User: Here is a minibinder against a Hypervirulence associated protein TUDOR domain-containing protein from Actinomycetota.

Target: MGEVDPLGTRRDGLDAFLDQKVEEGYVIETRTDTHAIISRRPKRLKRFTSGADPGRYVVEVDEDGVATMRPAEPRRK

Starting binder: NEEEVDAASPDARRIFRLLRRLLRRYAERWRLRVRAEPGGEYLVVIVARLPGVSSPVTSRVLKPFEEMLDFIETLRAFIEEDLREAAQ

In silico complex, binder last:
Amino acid sequence: MGEVDPLGTRRDGLDAFLDQKVEEGYVIETRTDTHAIISRRPKRLKRFTSGADPGRYVVEVDEDGVATMRPAEPRRK
Amino acid sequence: NEEEVDAASPDARRIFRLLRRLLRRYAERWRLRVRAEPGGEYLVVIVARLPGVSSPVTSRVLKPFEEMLDFIETLRAFIEEDLREAAQ
Repeated sequence: MGEVDPLGTRRDGLDAFLDQKVEEGYVIETRTDTHAIISRRPKRLKRFTSGADPGRYVVEVDEDGVATMRPAEPRRK
Repeated sequence: NEEEVDAASPDARRIFRLLRRLLRRYAERWRLRVRAEPGGEYLVVIVARLPGVSSPVTSRVLKPFEEMLDFIETLRAFIEEDLREAAQ
């Protein structure tokens, strides 16, 4: 009867999450229906930071449309 | 399909070939642009449609060559996950 679109549910959740992150100043580098890579747009030149990575993050969305965000790990090789 | 590459740059051509191979394997239709930029970075723009997936895959990145190789592998993994999910 009701046609459930699980991939659509994940995509819609991702869309909503990314809209919020863009408002917070993130840039979307890559997106698919289930994942995205986002980074913090530098507001100003870095001056007094300890050299910490401004942050790239992997966003994943589960089957309920709930997004989680974790730091991207540098590829070891 | 719509493709554009900076053919004078060997590294841009290599990035382009790797991405085109990925897209030929997985995508139904795509746009792919690879340009060499001043300072040793490469601009990649991708819009691709995957079978069974309603939203296009999009990417716009500017990265040095070594980071592009890592990016390509990450993109492959995300595309494969979308396709696996769509097959369920």

How does it sit?

Model: All structures and outcomes here are model predictions, not experimental results. The binder's strand 4 pairs with a target strand, T58 and R60 making backbone hydrogen bonds to the target's R31 and E29. From helix 2, F78 rests on the target's H35, I37 and V58, while E85 forms a salt bridge with its R10.

User: Give a verdict on F71Y: tighter, looser, or the same binding?

Model: Much looser, the prediction says. F71, in helix 2, only grazes the target's T30. With the added hydroxyl no reliable pose emerges, so the cause is unclear.

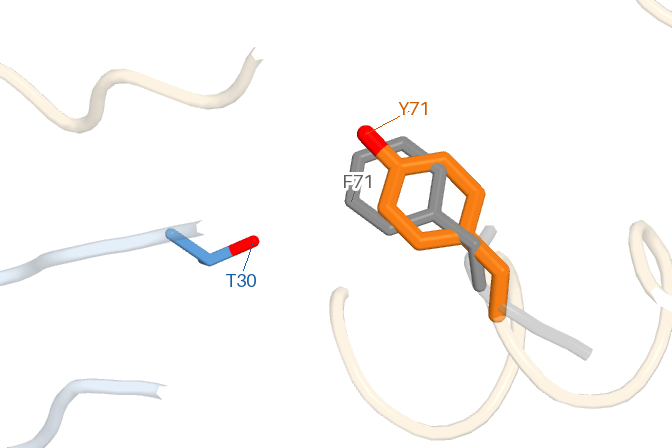
F71Y beside the target's T30, with the old side chain gray, the new one orange and target residues blue. Each close-up shows one of several predicted models, with close polar atoms joined by dashes; the text follows the consensus of the predictions, so the two can differ.

User: Does T58I improve recognition of the target?

Model: No, predicted recognition worsens sharply. T58 pairs with the target's R31 through its backbone. Isoleucine could do likewise, yet the binder finds no dependable placement.

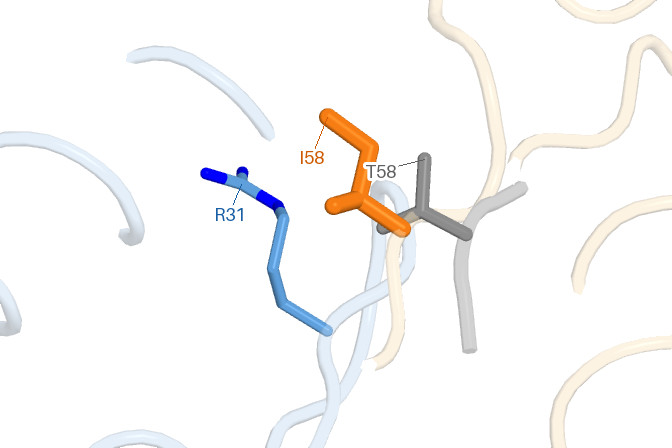
T58I with the target's R31.

User: Should V53I+D70R+A86I bind worse than the parent sequence?

Model: Yes, worse in the model. Loop residue V53 touches the target's L7 and D33. In helix 2, A86 skims that L7 and D70 has no lasting contact. The variant's pose is uncertain, and no single change can be blamed.

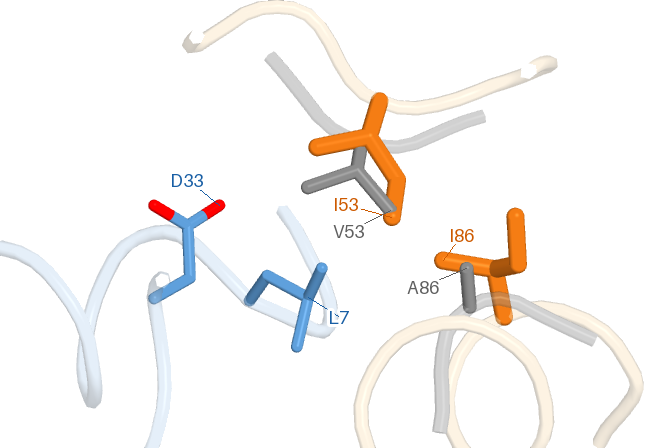
V53I and A86I near the target's L7 and D33.

User: What is the verdict on S59A?

Model: Looser, as modelled. On strand 4, S59 both touches and hydrogen-bonds to the target's T30. Alanine keeps only the touch, suggesting that the hydroxyl matters.

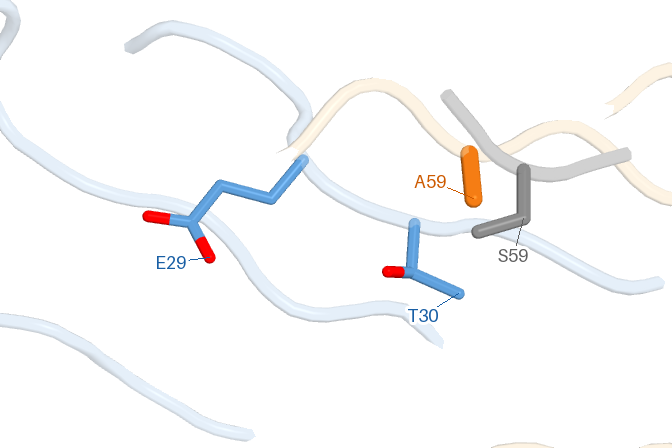
S59A with the target's E29 and T30.

User: Does K63D improve recognition?

Model: Yes, predicted recognition improves. K63, on strand 4, forms a salt bridge with the target's E29 but lies near its positive R56. Aspartate bridges to R56 instead, probably turning repulsion into attraction. This becomes the parent sequence.

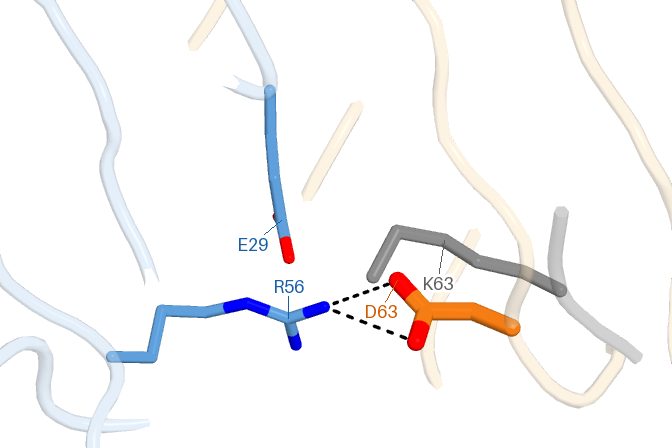
K63D with the target's E29 and R56.

User: Should L69M+E73Y+E85V bind worse than that parent?

Model: No, it is expected to bind better, and all three helix 2 changes carry forward. Positions 69 and 73 have no stable contact before or after. V85 gives up the salt bridge to the target's R10 but nestles against its P6, L7 and R10, while the binder's D82 gains a hydrogen bond to the target's T32. Nonpolar packing may help, though this round isolates no change.

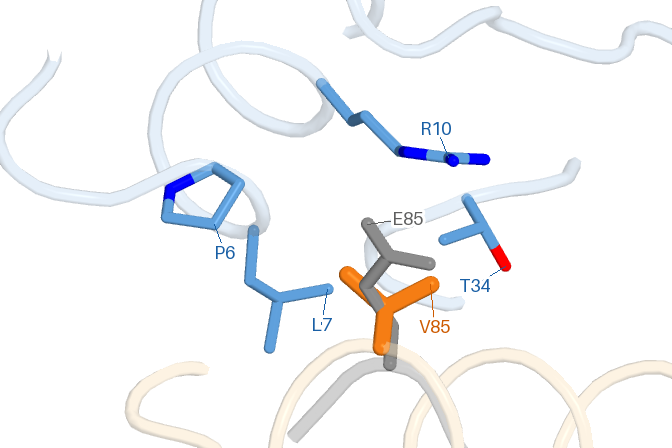
E85V with the target's P6, L7, R10 and T34.

User: Tighter, looser, or the same for S59G?

Model: Much looser, by prediction. Serine hydrogen-bonds to the target's T30 and the backbone of its E29, whereas glycine hardly reaches either. Losing the hydroxyl and making the strand more flexible could explain a larger drop than with alanine.

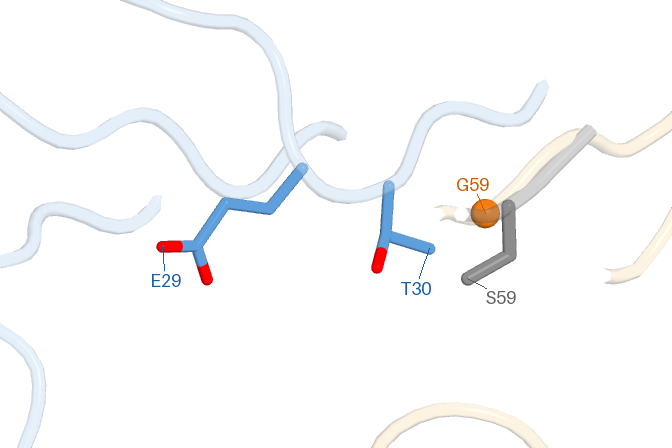
S59G with the target's E29 and T30.

User: Does T58I improve recognition in the current parent sequence?

Model: No, computed recognition falls steeply. The backbone pairing with the target's R31 is lost and the binder shifts. Its V53, S59 and E81 also lose contacts with the target's L7, E29 and T34, respectively.

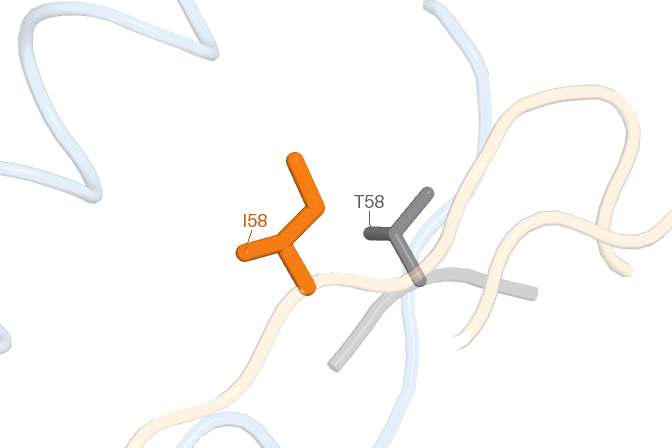
T58I with the old binder laid onto the new pose, and no target residue close enough to draw.

User: Should E67Q+F78N+A86D bind worse?

Model: Yes, far worse in the model, with no trustworthy pose. These helix 2 changes remove E67's charge, which pairs with the target's R76, put a charge near its L7, and take F78's ring off its H35, I37 and V58. Asparagine seems ill suited to that largely nonpolar patch, but its share is unknown.

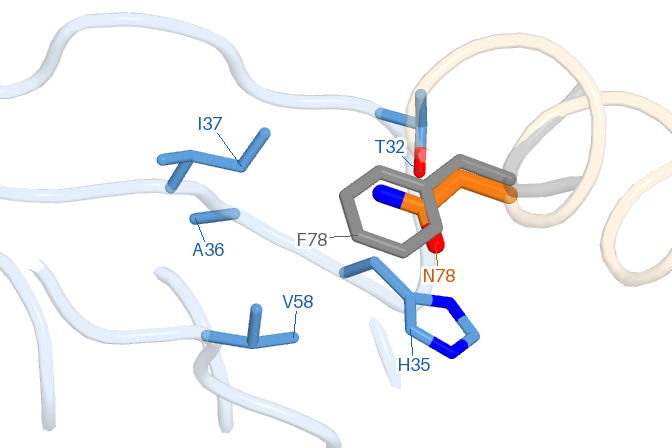
F78N with the target's T32, H35, A36, I37 and V58.

User: Your verdict on R60N+L75D+D82T?

Model: Much looser, as predicted, and without a settled pose. In the parent sequence, R60 pairs with the target's E29 backbone, L75 in helix 2 brushes its T30, and D82 hydrogen-bonds to its T32, D33 and T34. Any of these changes could be responsible.

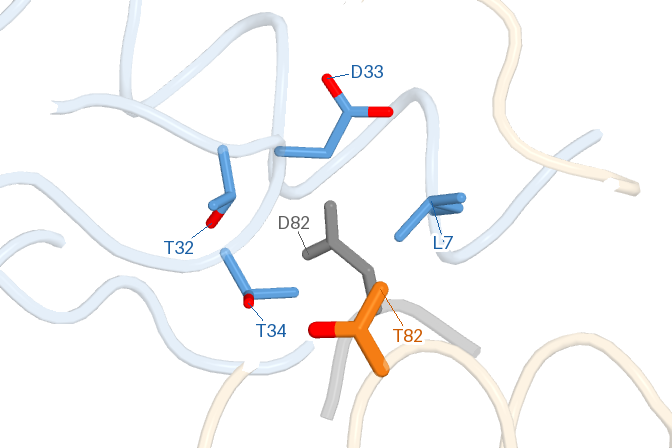
D82T laid onto the earlier design's pose, with the target's L7, T32, D33 and T34.

User: Does D82L improve recognition?

Model: Yes, modelled recognition improves, making this the parent sequence. Despite its hydrogen bonds, D82 sits beside the target's equally negative D33. Leucine leans on the target's H35 instead, and relief from repulsion may outweigh the lost bonds. The pose also shifts: the binder's S55 gains a hydrogen bond to D33's backbone and its V61 meets the target's E29, while V53, S59 and E81 each lose a contact.

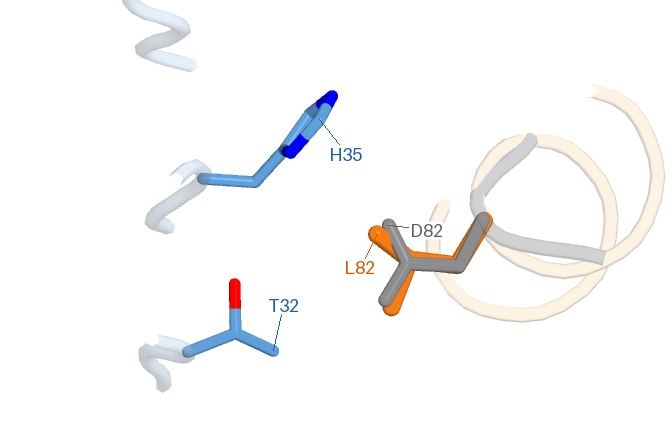
D82L with the target's T32 and H35, the old binder laid onto the new pose.

User: Should T58I+S59A+Y73E bind worse?

Model: Yes, it is expected to be far worse. I58 keeps the backbone pairing, but A59 loses the hydrogen bond to the target's T30. Y73 now lies against the target's P74 and R75, and glutamate retains only P74. The first two changes each hurt alone, so both may contribute.

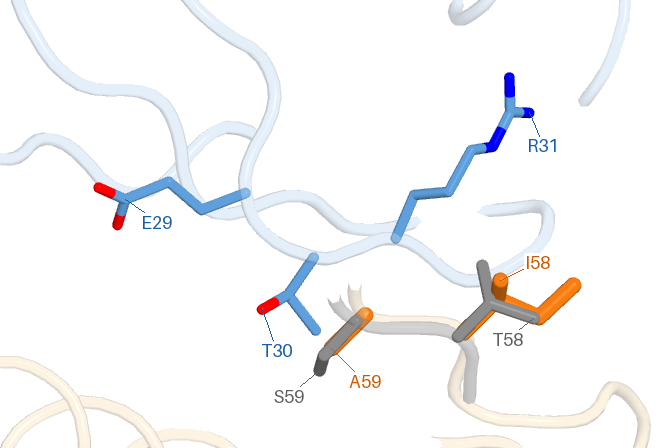
T58I and S59A with the target's E29, T30 and R31.

User: Tighter, looser, or the same for S54D?

Model: About the same, computationally. Serine and aspartate in this loop both just skim the target's L7. The parent sequence stays.

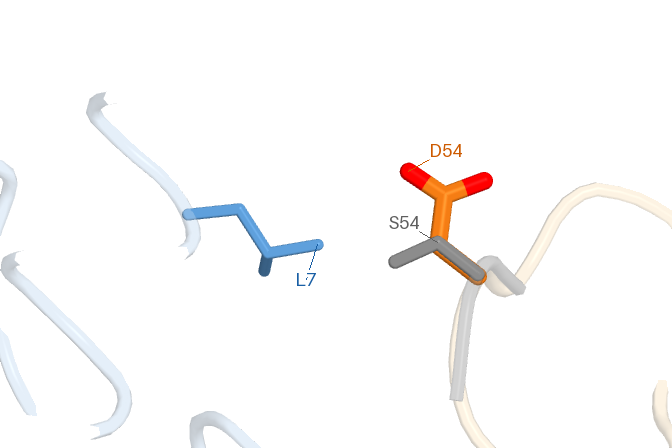
S54D near the target's L7.

User: Does E67D+F71Y+F78I improve recognition?

Model: No, predicted recognition worsens. E67 now forms a salt bridge with the target's R56, and the shorter aspartate keeps only a backbone hydrogen bond. Y71 trades contact with the target's E29 for I37 and a hydrogen bond to T30. I78 holds the target's H35, I37 and V58 but loses T30 and A36. The lost bridge and smaller footprint are plausible, unseparated causes.

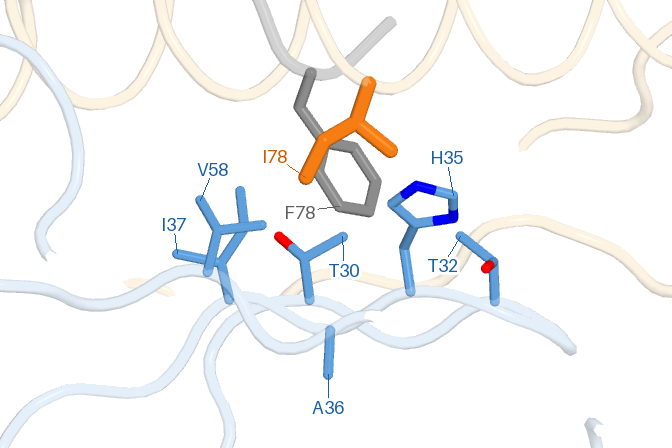
F78I with the target's T30, T32, H35, A36, I37 and V58.

User: Should Y73Q bind worse?

Model: Yes, worse by prediction. Glutamine leaves the target's P74 and R75, merely brushing R76 and K77, and the binder's F71 loses contact with the target's R56. The ring probably offers a broad surface that glutamine cannot.

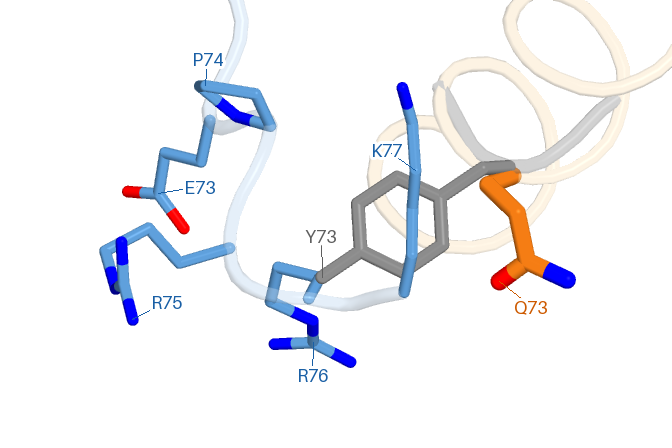
Y73Q with the target's E73, P74, R75, R76 and K77.

User: And the verdict on T58V+E66Q+F71Y?

Model: About the same in the model, so the parent sequence stays. V58 preserves the backbone pairing with the target's R31, and Q66, in helix 2, goes from no lasting contact to grazing its R75. Y71 keeps the target's E29 and R56 and adds a hydrogen bond to T30. Tyrosine's effect may depend on context, or the changes may offset one another.

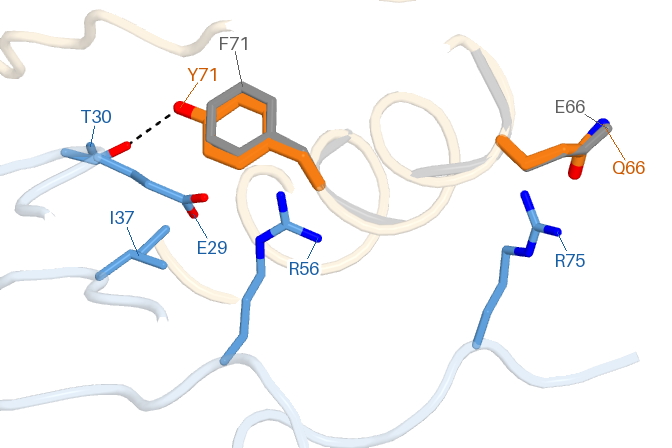
F71Y and E66Q with the target's E29, T30, I37, R56 and R75.

User: Does S54T improve recognition?

Model: No, predicted recognition is essentially unaffected. Like serine, threonine scarcely meets the target's L7, and the change is not kept.

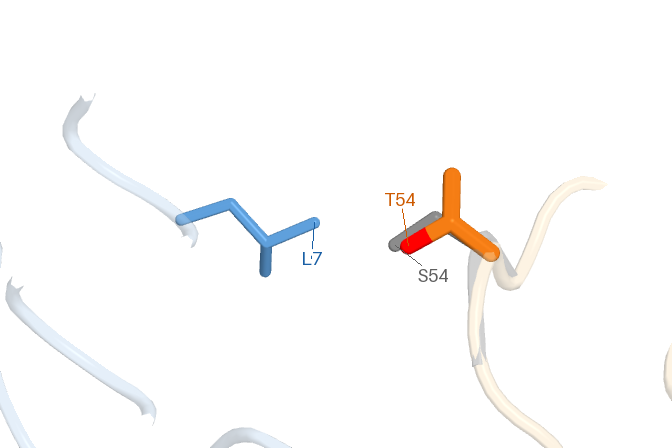
S54T near the target's L7.

User: Which design is best overall?

Model: The one carrying K63D+L69M+E73Y+D82L+E85V. It is predicted to bind far better than the start, with a confidently modelled interface.

Final binder: NEEEVDAASPDARRIFRLLRRLLRRYAERWRLRVRAEPGGEYLVVIVARLPGVSSPVTSRVLDPFEEMMDFIYTLRAFIEELLRVAAQ

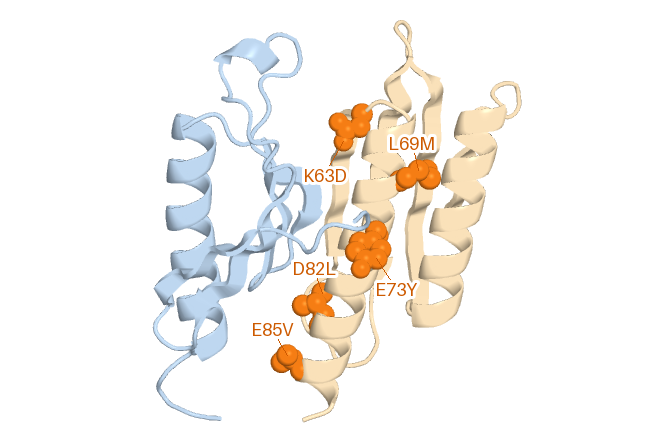
The whole final complex, target pale blue and binder pale orange, with side chains that differ from the start as orange spheres.

User: What does this target want from a binder?

Model: The predictions favor a strand paired through binder positions 58 and 60 with the target's R31 and E29. Threonine suits 58, valine appears tolerable in combination, and serine at 59 supplies a hydroxyl for the target's T30. Acidic side chains at 63 and probably 67 suit the target's R56.

Along helix 2, they favor phenylalanine at 78 over the target's H35, I37 and V58, leucine at 82 against H35, tyrosine at 73 against P74 and R75, and a ring at 71 beside E29 and R56. Position 54 tolerates the small polar side chains tried.

They argue against isoleucine at 58, alanine or glycine at 59, lysine at 63, glutamine at 73 and aspartate at 82. Shrinking F78 also looks risky, although it is only tested alongside other changes.